# Mutating a nanobody against a DUF2249 domain-containing protein from Xanthomonadaceae

Target sequence: MRIRLDLRHLPPPEPMERILDALSTLAPGQWLDASTPMRPLPLWSLLGRDGFAWRLLEDAPGHARMAIWQRGDAAASVSVEASAPP

Starting nanobody, numbered sequentially like the target: QVQLQESGGGLVQAGGSLRLSCAASGTLSRIRSTGWYRQAPGKERELVASILGGGNTKYADSVKGRFTISRDNAKNTVYLQMNSLKPEDTAVYYCAVEKYNLRNLGRLITYWGQGTQVTVSS

A model of the two together, with the target as the first chain:
């Protein structure tokens, strides 16, 4: 199940805060589809450390879009693959 | 400000089971992990089990295969199922929550419960 967050209109640090809030309640089978104005570089090492998987879906000026889910969650991983852009 | 309330401790015979609960209240945003630590008399506090936001779990070697940590996000509660208990498991068990620090994502803020006594008799 996709949880969509469009955070491109928010000033720092609110996009990071909203992502971390959503991740703290992410359930099996769910994945976070987040859009931010810039790539959240500090987030990547944190995700790897804390047991998340992620995939960058879009990376353009003004729009970084990412999928984040629990590592090893096959249902979420399949759902992300089905929703990946061409 | 996170408040943690442990329950489920007590006296049990070796080989028995207990289930500890840790109910969290207060400001529960940006939680990185919830876990259980224990401290026996004369020993340092040690990690027993933890569960991360991504679902990964970690266990002390001494409890692997016997203890299981689980989480109920709807109730803001984390459980420690303790099976095949041994006298050496006797300790005060503490719940702990780690939160992300937005000013420094490499640092964590840790909150502790008051502890619950587990005593395993032979």
């Amino acid at each position: 199940m996709r949880i969509r967050l469009d955070l491109r209109h928010l000033p720092p640090p609110e996009p990071m805060e909203r992502i971390l809030d959503a991740l703290s309640t992410l359930a099996p089978g769910q994945w976070l589809d987040a859009s931010t104005p810039m790539r959240p570089l500090p987030l990547w090492s944190l995700l790897g450390r804390d047991g998340f998987a992620w995939r960058l879906l879009e990376d353009a000026p003004g729009h970084a879009r990412m999928a984040i889910w629990q590592r090893g969650d096959a249902a979420a991983s399949v759902s992300v693959e089905a929703s990946a852009p061409p | 400000q996170v408040q943690l309330q442990e329950s489920g401790g007590g006296l049990v015979q070796a080989g028995g089971s207990l289930r500890l609960s840790c109910a969290a209240s207060g400001t529960l945003s940006r939680i990185r992990s919830t876990g259980w630590y224990r401290q026996a008399p004369g020993k340092e506090r040690e990690l027993v089990a933890s569960i991360l936001g991504g679902g990964n779990t970690k266990y002390a070697d001494s409890v692997k295969g016997r203890f299981t940590i689980s989480r109920d996000n709807a109730k803001n509660t984390v459980y420690l199922q303790m099976n095949s208990l041994k006298p050496e498991d006797t300790a005060v068990y503490y719940c702990a929550v780690e939160k992300y620090n937005l000013r420094n994502l490499g640092r964590l803020i840790t909150y502790w419960g008051q502890g619950t006594q587990v005593t395993v008799s032979s």

All structures and binding effects described here were computed, and none was measured.

## Step 1: Arg32Gly + Tyr100Phe

The nanobody lost a positive charge in CDR1 and a hydroxyl in CDR3. The starting design could not be placed reliably on the target, so neither old residue had known partners. Predicted affinity decreased. The variant's placement was also uncertain, leaving no structural explanation, and the starting sequence remained the working design.

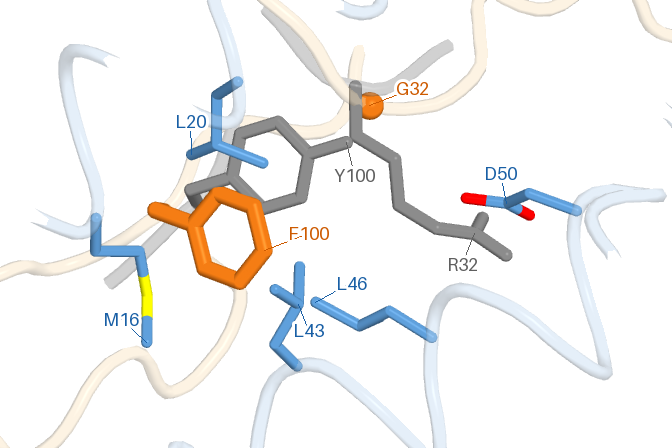
Arg32Gly + Tyr100Phe, with the old binder laid onto the new pose, old side chains in gray, new ones in orange and target Met16, Leu20, Leu43, Leu46 and Asp50 in blue. The close-ups each come from a single predicted structure, whose polar contacts are dashed; the description keeps to bonds found in a majority of the models.

## Step 2: Gly54Asn + Leu108Asp

Polar side chains replaced a CDR2 glycine and a CDR3 leucine, neither with established contacts. Predicted affinity increased, and this became the working design. The nanobody now had a defined pose: Asn54 lay against the target's strand residues Phe52 and Gln70, and Asp108 formed a salt bridge with target Arg49. Either contact may have helped fix its orientation.

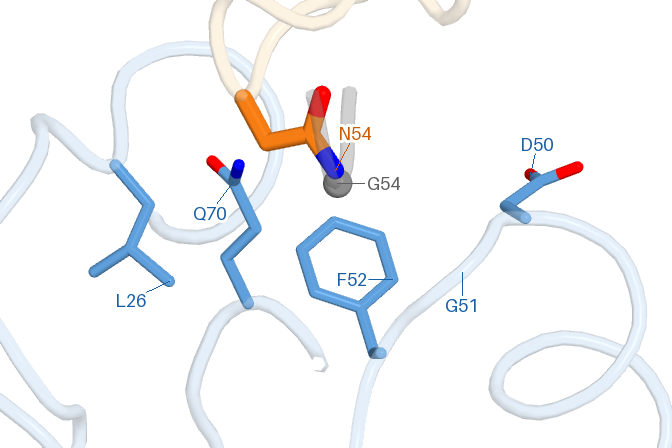
Gly54Asn with target Asp50, Phe52 and Gln70.

## Step 3: Lys99Glu + Gly106Asp

Both mutations made CDR3 more negative. Lys99 had no consistent partner, while the Gly106 backbone hydrogen-bonded to target Arg49. The pair lowered predicted affinity and was dropped. The pose became uncertain. Glycine permits backbone shapes that other residues resist, so aspartate may have distorted the loop, although the charge reversal at 99 could also have mattered.

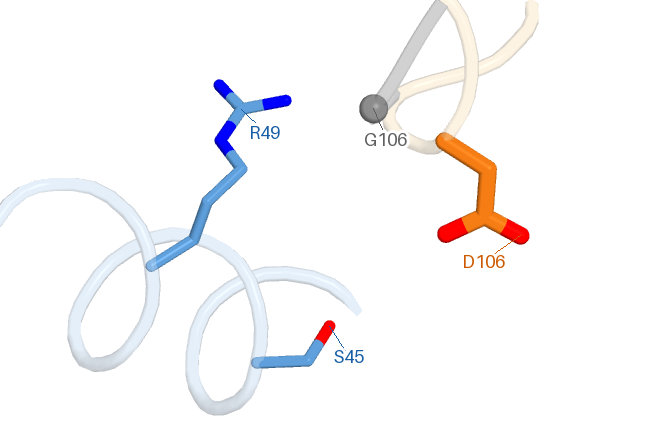
Gly106Asp with target Ser45 and Arg49.

## Step 4: Ile31Tyr + Leu105Phe

Aromatic rings replaced Ile31 in CDR1, which grazed target Ser24, and Leu105 in CDR3, which nestled against target Met16, Pro42 and Leu46. Predicted affinity fell, so the working design stood. No dependable pose emerged. A rigid ring may have fitted that hydrophobic patch less well than leucine, or tyrosine may have crowded CDR1.

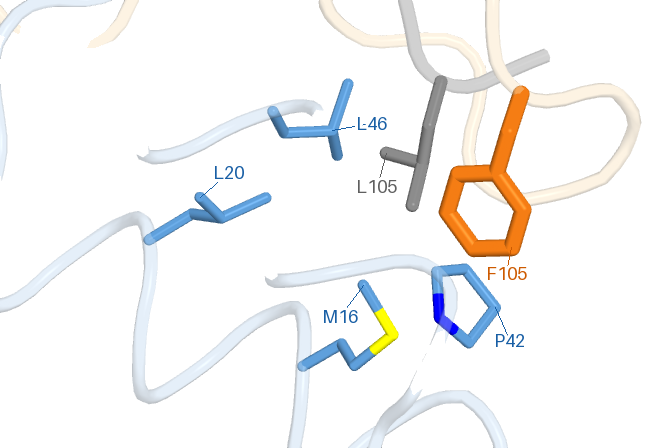
Leu105Phe with target Met16, Leu20, Pro42 and Leu46.

## Step 5: Leu52Pro + Leu102Val

Leu52 in CDR2 rested on target Asp50, and Leu102 in CDR3 on the helical target residues Met16 and Glu17. Replacing them brought a large increase in predicted affinity, and both mutations entered the working design. Pro52 made no lasting contact, while Val102 kept the same partners. The contacts did not explain the gain, though proline may have stiffened CDR2 or the shorter valine may have sat more comfortably.

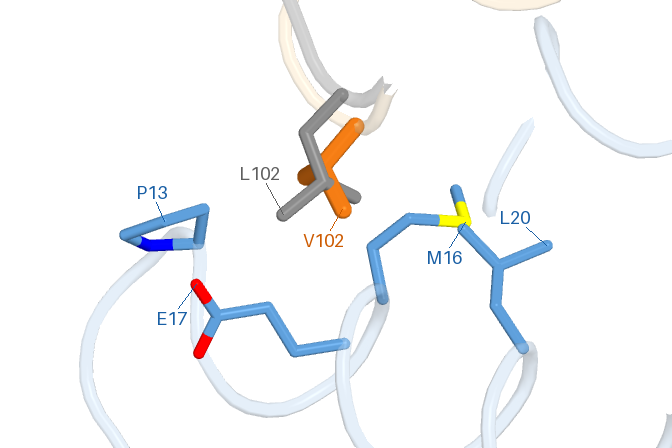
Leu102Val with target Pro13, Met16, Glu17 and Leu20.

## Step 6: Asn54Arg + Ile109Thr

Asn54 lay against target Phe52 and Gln70, hydrogen-bonding to the Asp50 backbone and, through its own backbone, to Gln70. Ile109 in CDR3 had no regular partner. With arginine and threonine in their places, predicted affinity decreased, and neither was kept. Arg54 only brushed target Ser24, Leu26 and Gln70, and Thr109 stayed out of contact. Arginine was probably too long to reproduce the close hydrogen bonds.

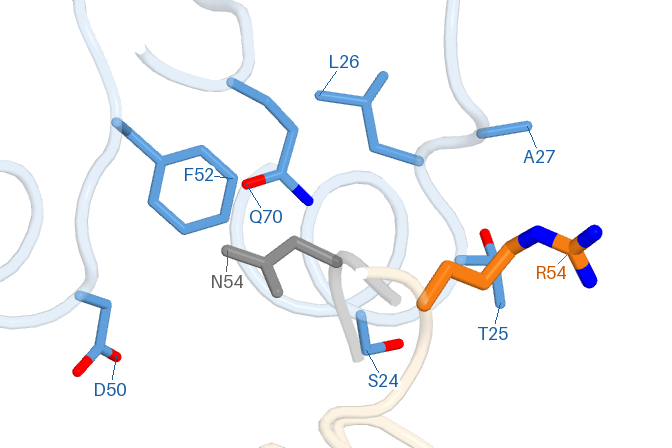
Asn54Arg with target Ser24, Leu26, Asp50, Phe52 and Gln70.

## Step 7: Ser29Arg + Gly53His

Two small residues were enlarged: Ser29 in CDR1, which skimmed target Asp21, and Gly53 in CDR2, which skimmed target Ser24 and Leu26. Predicted affinity was essentially unchanged, and the working design was retained. Arg29 formed a salt bridge with Asp21, and His53 leaned on Ser24 and hydrogen-bonded to its backbone. Nanobody Asn54 gained a hydrogen bond to Gln70 but lost the one to Asp50. New polar contacts may only have repaid the cost of displacing water.

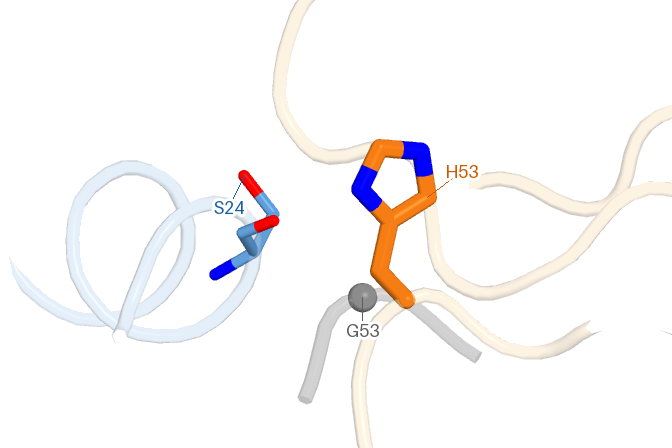
Gly53His with target Ser24.

## Step 8: Ile31Thr + Gly53Ile

Ile31 and Gly53, both in light contact with target Ser24, became threonine and isoleucine. A decrease in predicted affinity ruled the pair out. Thr31 remained marginal, Ile53 pressed against Ser24, and nanobody Asn54 gained a hydrogen bond to target Gln70. These contacts did not account for the loss, which may have arisen within the loops.

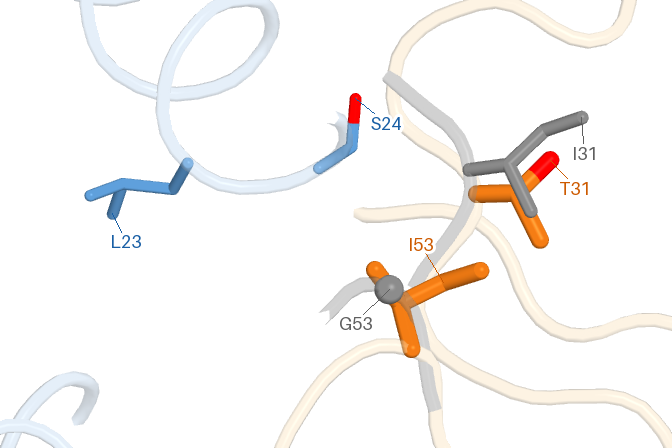
Ile31Thr + Gly53Ile with target Leu23 and Ser24.

## Step 9: Ile31Leu + Tyr100Phe

Ile31, at the fringe near target Ser24, became its isomer. Tyr100, which lay on target Leu20 and Leu46 and hydrogen-bonded to Asp50, lost its hydroxyl. Predicted affinity dropped sharply, and the variant was discarded. Its pose could not be determined. Phenylalanine cannot make the side-chain hydrogen bond, a plausible cause, although every pair that altered Ile31 had also fared poorly.

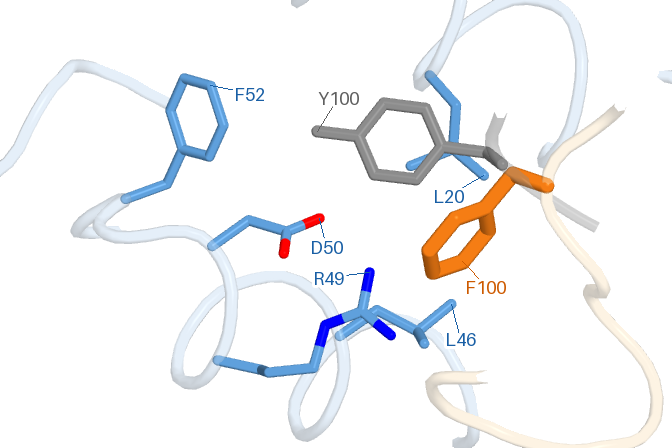
Tyr100Phe with target Leu20, Leu46, Arg49, Asp50 and Phe52.

## Step 10: Arg30Asn + Arg32Tyr

Two CDR1 arginines were replaced. Arg30 lay along target Glu17, Leu20 and Asp21, its backbone hydrogen-bonding to Asp21. Arg32 formed a salt bridge with target Asp50 and rested against Arg49 despite their like charges. The result was a large decrease in predicted affinity, and both arginines stayed. The variant lacked a reliable pose, perhaps because it had lost positive charge facing acidic target residues.

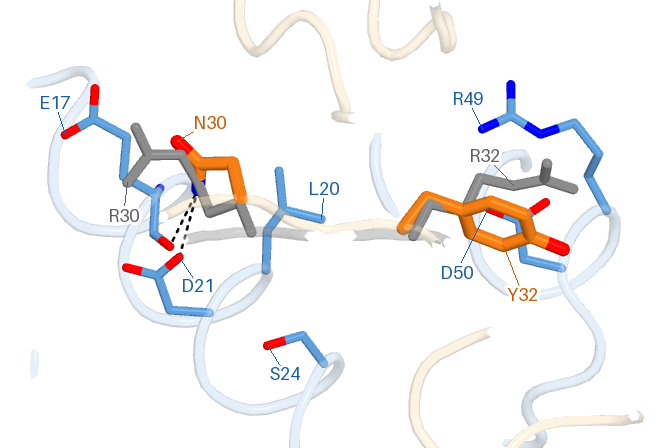
Arg30Asn + Arg32Tyr with target Glu17, Leu20, Asp21, Arg49 and Asp50.

## Step 11: Leu105Glu + Asp108Asn

Glutamate replaced Leu105, which covered target Met16, Pro42 and Leu46, and a neutral amide replaced Asp108, the partner of target Arg49. Predicted affinity fell steeply, leaving the working design in place. The binding mode became unclear. Burying a charge on a hydrophobic patch is costly, and asparagine cannot form a salt bridge, so either mutation could have been responsible.

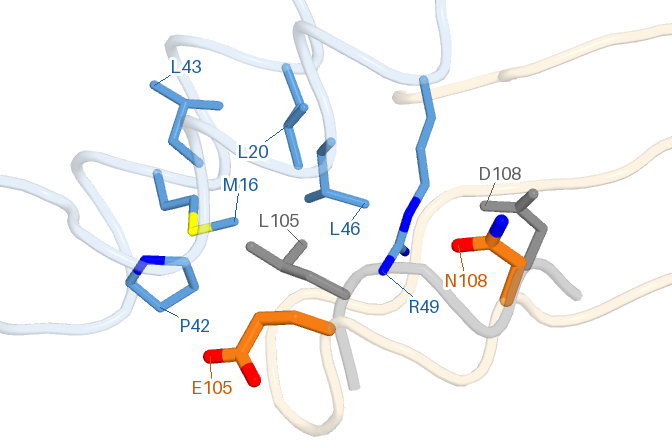
Leu105Glu + Asp108Asn with target Met16, Pro42, Leu46 and Arg49.

## Step 12: Ser29Arg + Arg32His

Ser29, just touching target Asp21, became arginine, while Arg32, paired with target Asp50, became histidine. This greatly reduced predicted affinity and was not adopted. No trustworthy pose remained. Since Arg29 had been tolerated in step 7, the likelier cause was His32, shorter than arginine and mostly uncharged at neutral pH.

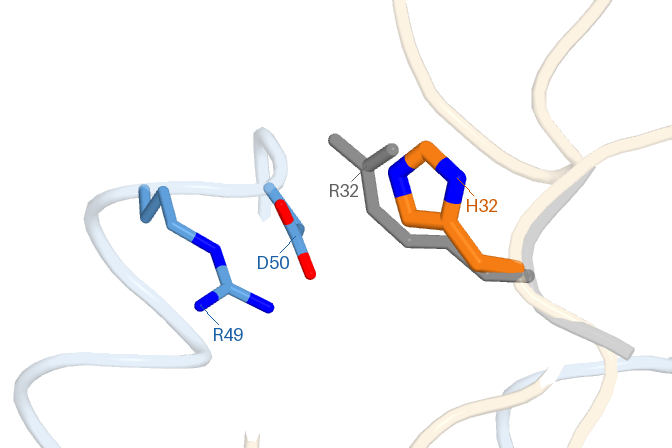
Arg32His with target Arg49 and Asp50.

## Step 13: Val102Leu + Asp108Val

Val102, against target Met16 and Glu17, and Asp108, bridged to target Arg49, both reverted to or became nonpolar alternatives. Predicted affinity decreased substantially, so neither mutation was carried forward. Leu102 retained only Glu17, and Val108 had no stable partner. Nanobody Arg32 and Gly106 also lost their packing and hydrogen bond with Arg49, while Arg30 traded packing on Asp21 for a salt bridge with Glu17. Asp108 may have been holding Arg49 in place for these other residues.

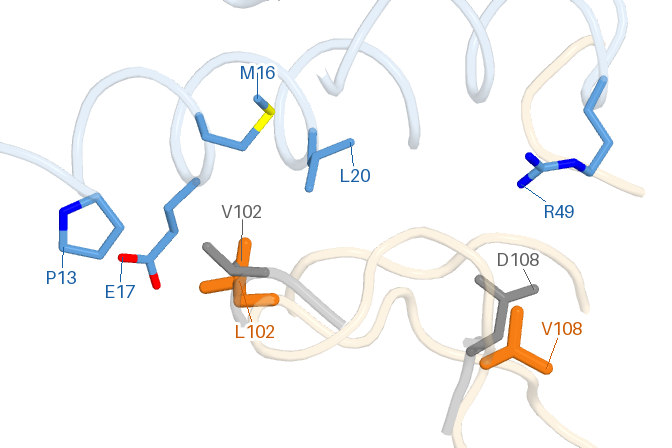
Val102Leu + Asp108Val with target Met16, Glu17 and Arg49.

## Step 14: Pro52Phe + Gly53His

Neighboring CDR2 residues became aromatic. Pro52 had no persistent contact, and Gly53 only grazed target Ser24 and Leu26. Predicted affinity rose, making this the working design. The nanobody's Phe52 lay against target Asp50, and His53 against target Ser24 and the target's own Phe52. Nanobody Asn54 gave up its Asp50 hydrogen bond and its packing on target Phe52. The rings probably covered more surface, though their separate contributions were not established.

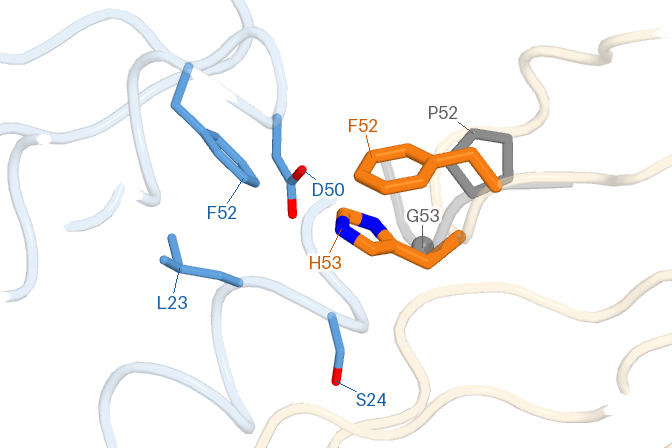
Pro52Phe + Gly53His with target Leu23, Ser24, Asp50 and Phe52.

## Step 15: Arg32Phe + Val102Ala

Phenylalanine replaced Arg32, the partner of target Asp50, and alanine replaced Val102, which now touched target Pro13, Met16 and Glu17. Predicted affinity suffered a large decrease, and the pair was set aside. The nanobody could no longer be placed with confidence. The salt bridge was impossible, and alanine may have been too small to fill valine's space.

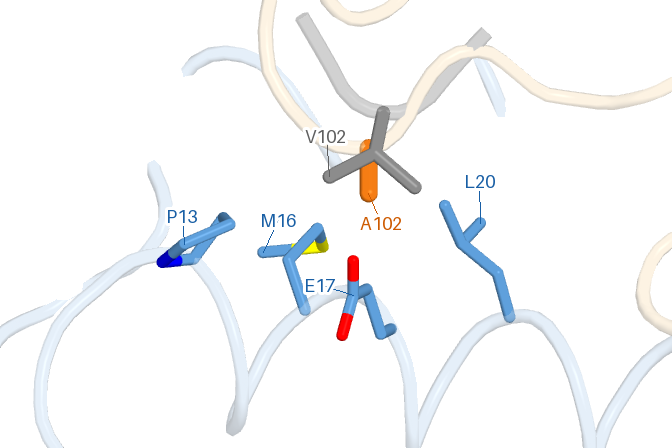
Val102Ala with target Pro13, Met16, Glu17 and Leu20.

## Step 16: Asn54Asp + Tyr100Asp

Aspartates replaced Asn54, hydrogen-bonded to target Gln70, and Tyr100, which spanned target Leu20, Leu46 and Asp50. Predicted affinity was much lower, and the working design was kept. The pose was unresolved. Asp100 probably sacrificed the ring's hydrophobic contacts while bringing negative charge near Asp50, and Asp54 may have added repulsion.

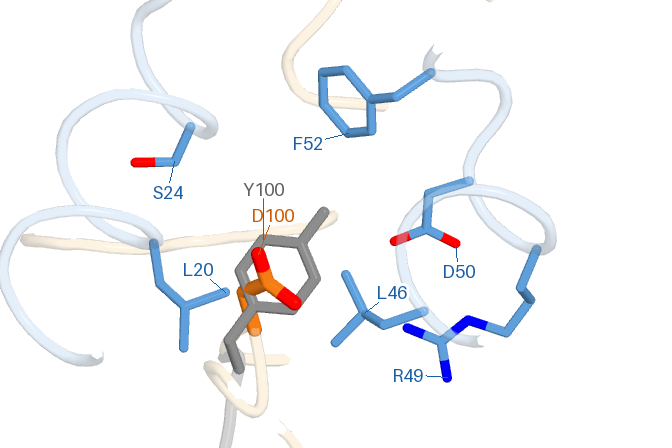
Tyr100Asp, with the variant laid onto the earlier design's pose, and target Leu20, Leu46, Arg49 and Asp50.

## Step 17: Arg30Asn + Gly106Asp

This step changed Arg30, lying along target Glu17, Leu20 and Asp21, and Gly106, whose backbone bonded to target Arg49. Predicted affinity decreased markedly, and both mutations were rejected. Asn30 kept Leu20 and hydrogen-bonded with Asp21 but no longer reached Glu17. Asp106 lost the Arg49 bond and merely brushed target Ser45, while nanobody Phe52 left Asp50. Both mutations had appeared in unfavorable pairs before, so either could have contributed.

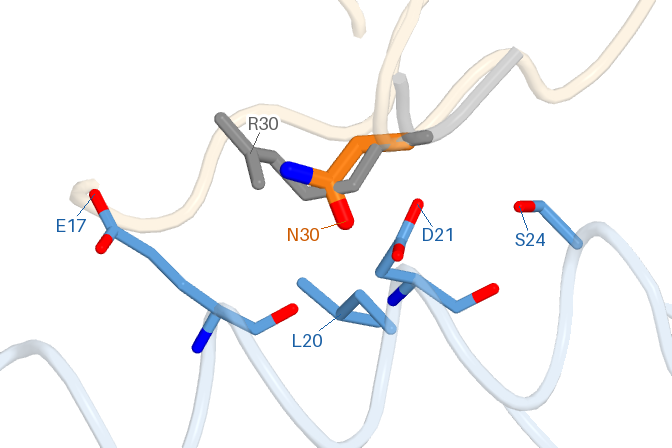
Arg30Asn with target Glu17, Leu20, Asp21 and Ser24.

## Step 18: Ser29Asn + Arg32Gly

Ser29, lightly touching target Asp21, became asparagine, and Arg32, set against target Arg49 and Asp50, became glycine. A large fall in predicted affinity left the working design unchanged. Asn29 made the same slight contact as serine, whereas Gly32 had no steady partner. The missing arginine and its salt bridge were the probable cause.

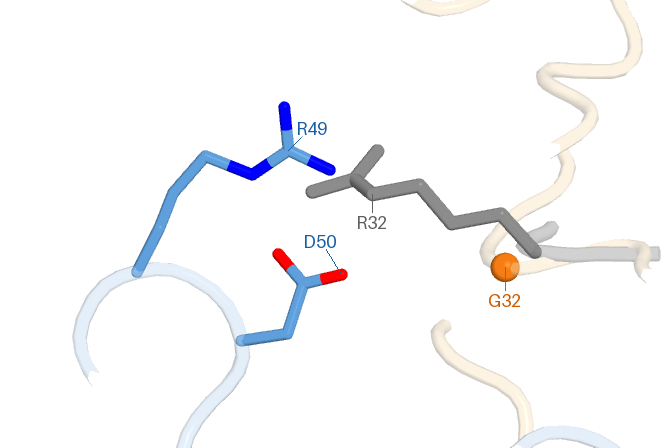
Arg32Gly with target Arg49 and Asp50.

## What the predictions favor

The best design came from step 14. It differed from the start by Leu52Phe + Gly53His + Gly54Asn + Leu102Val + Leu108Asp, with far higher predicted affinity and a confidently modeled interface.

Final nanobody: QVQLQESGGGLVQAGGSLRLSCAASGTLSRIRSTGWYRQAPGKERELVASIFHNGNTKYADSVKGRFTISRDNAKNTVYLQMNSLKPEDTAVYYCAVEKYNVRNLGRDITYWGQGTQVTVSS

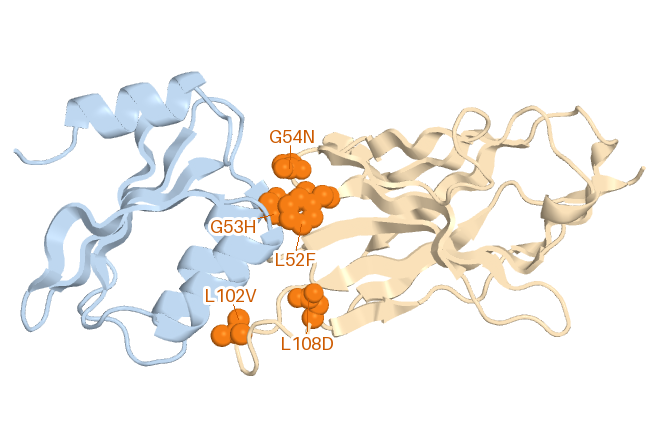
The final complex, with the target in pale blue, the nanobody in pale orange and side chains that differ from the start as orange spheres.

Because mutations came in pairs, preferences at single positions were inferences. The predictions favored complementary charges at the target's Arg49 and Asp50: aspartate at nanobody position 108 and arginine at 32, supported by the Gly106 backbone. Every variant that replaced Arg32 had lower predicted affinity.

On the target's helices, they favored tyrosine at 100, with a ring for Leu20 and Leu46 and a hydroxyl for Asp50. Leucine at 105 suited Met16, Pro42, Leu43 and Leu46, compact valine at 102 suited Pro13, Met16 and Glu17, and arginine at 30 stretched along Glu17, Leu20 and Asp21. In CDR2, they favored phenylalanine at 52 together with histidine at 53, and a neutral asparagine at 54 beside target Gln70.

The changes to avoid, by these predictions, were removing the charges at nanobody positions 30, 32 and 108, placing acids at 100, 105 or 106, and altering the size of the residues at 102 and 105. Even the peripheral Ile31 was best left alone.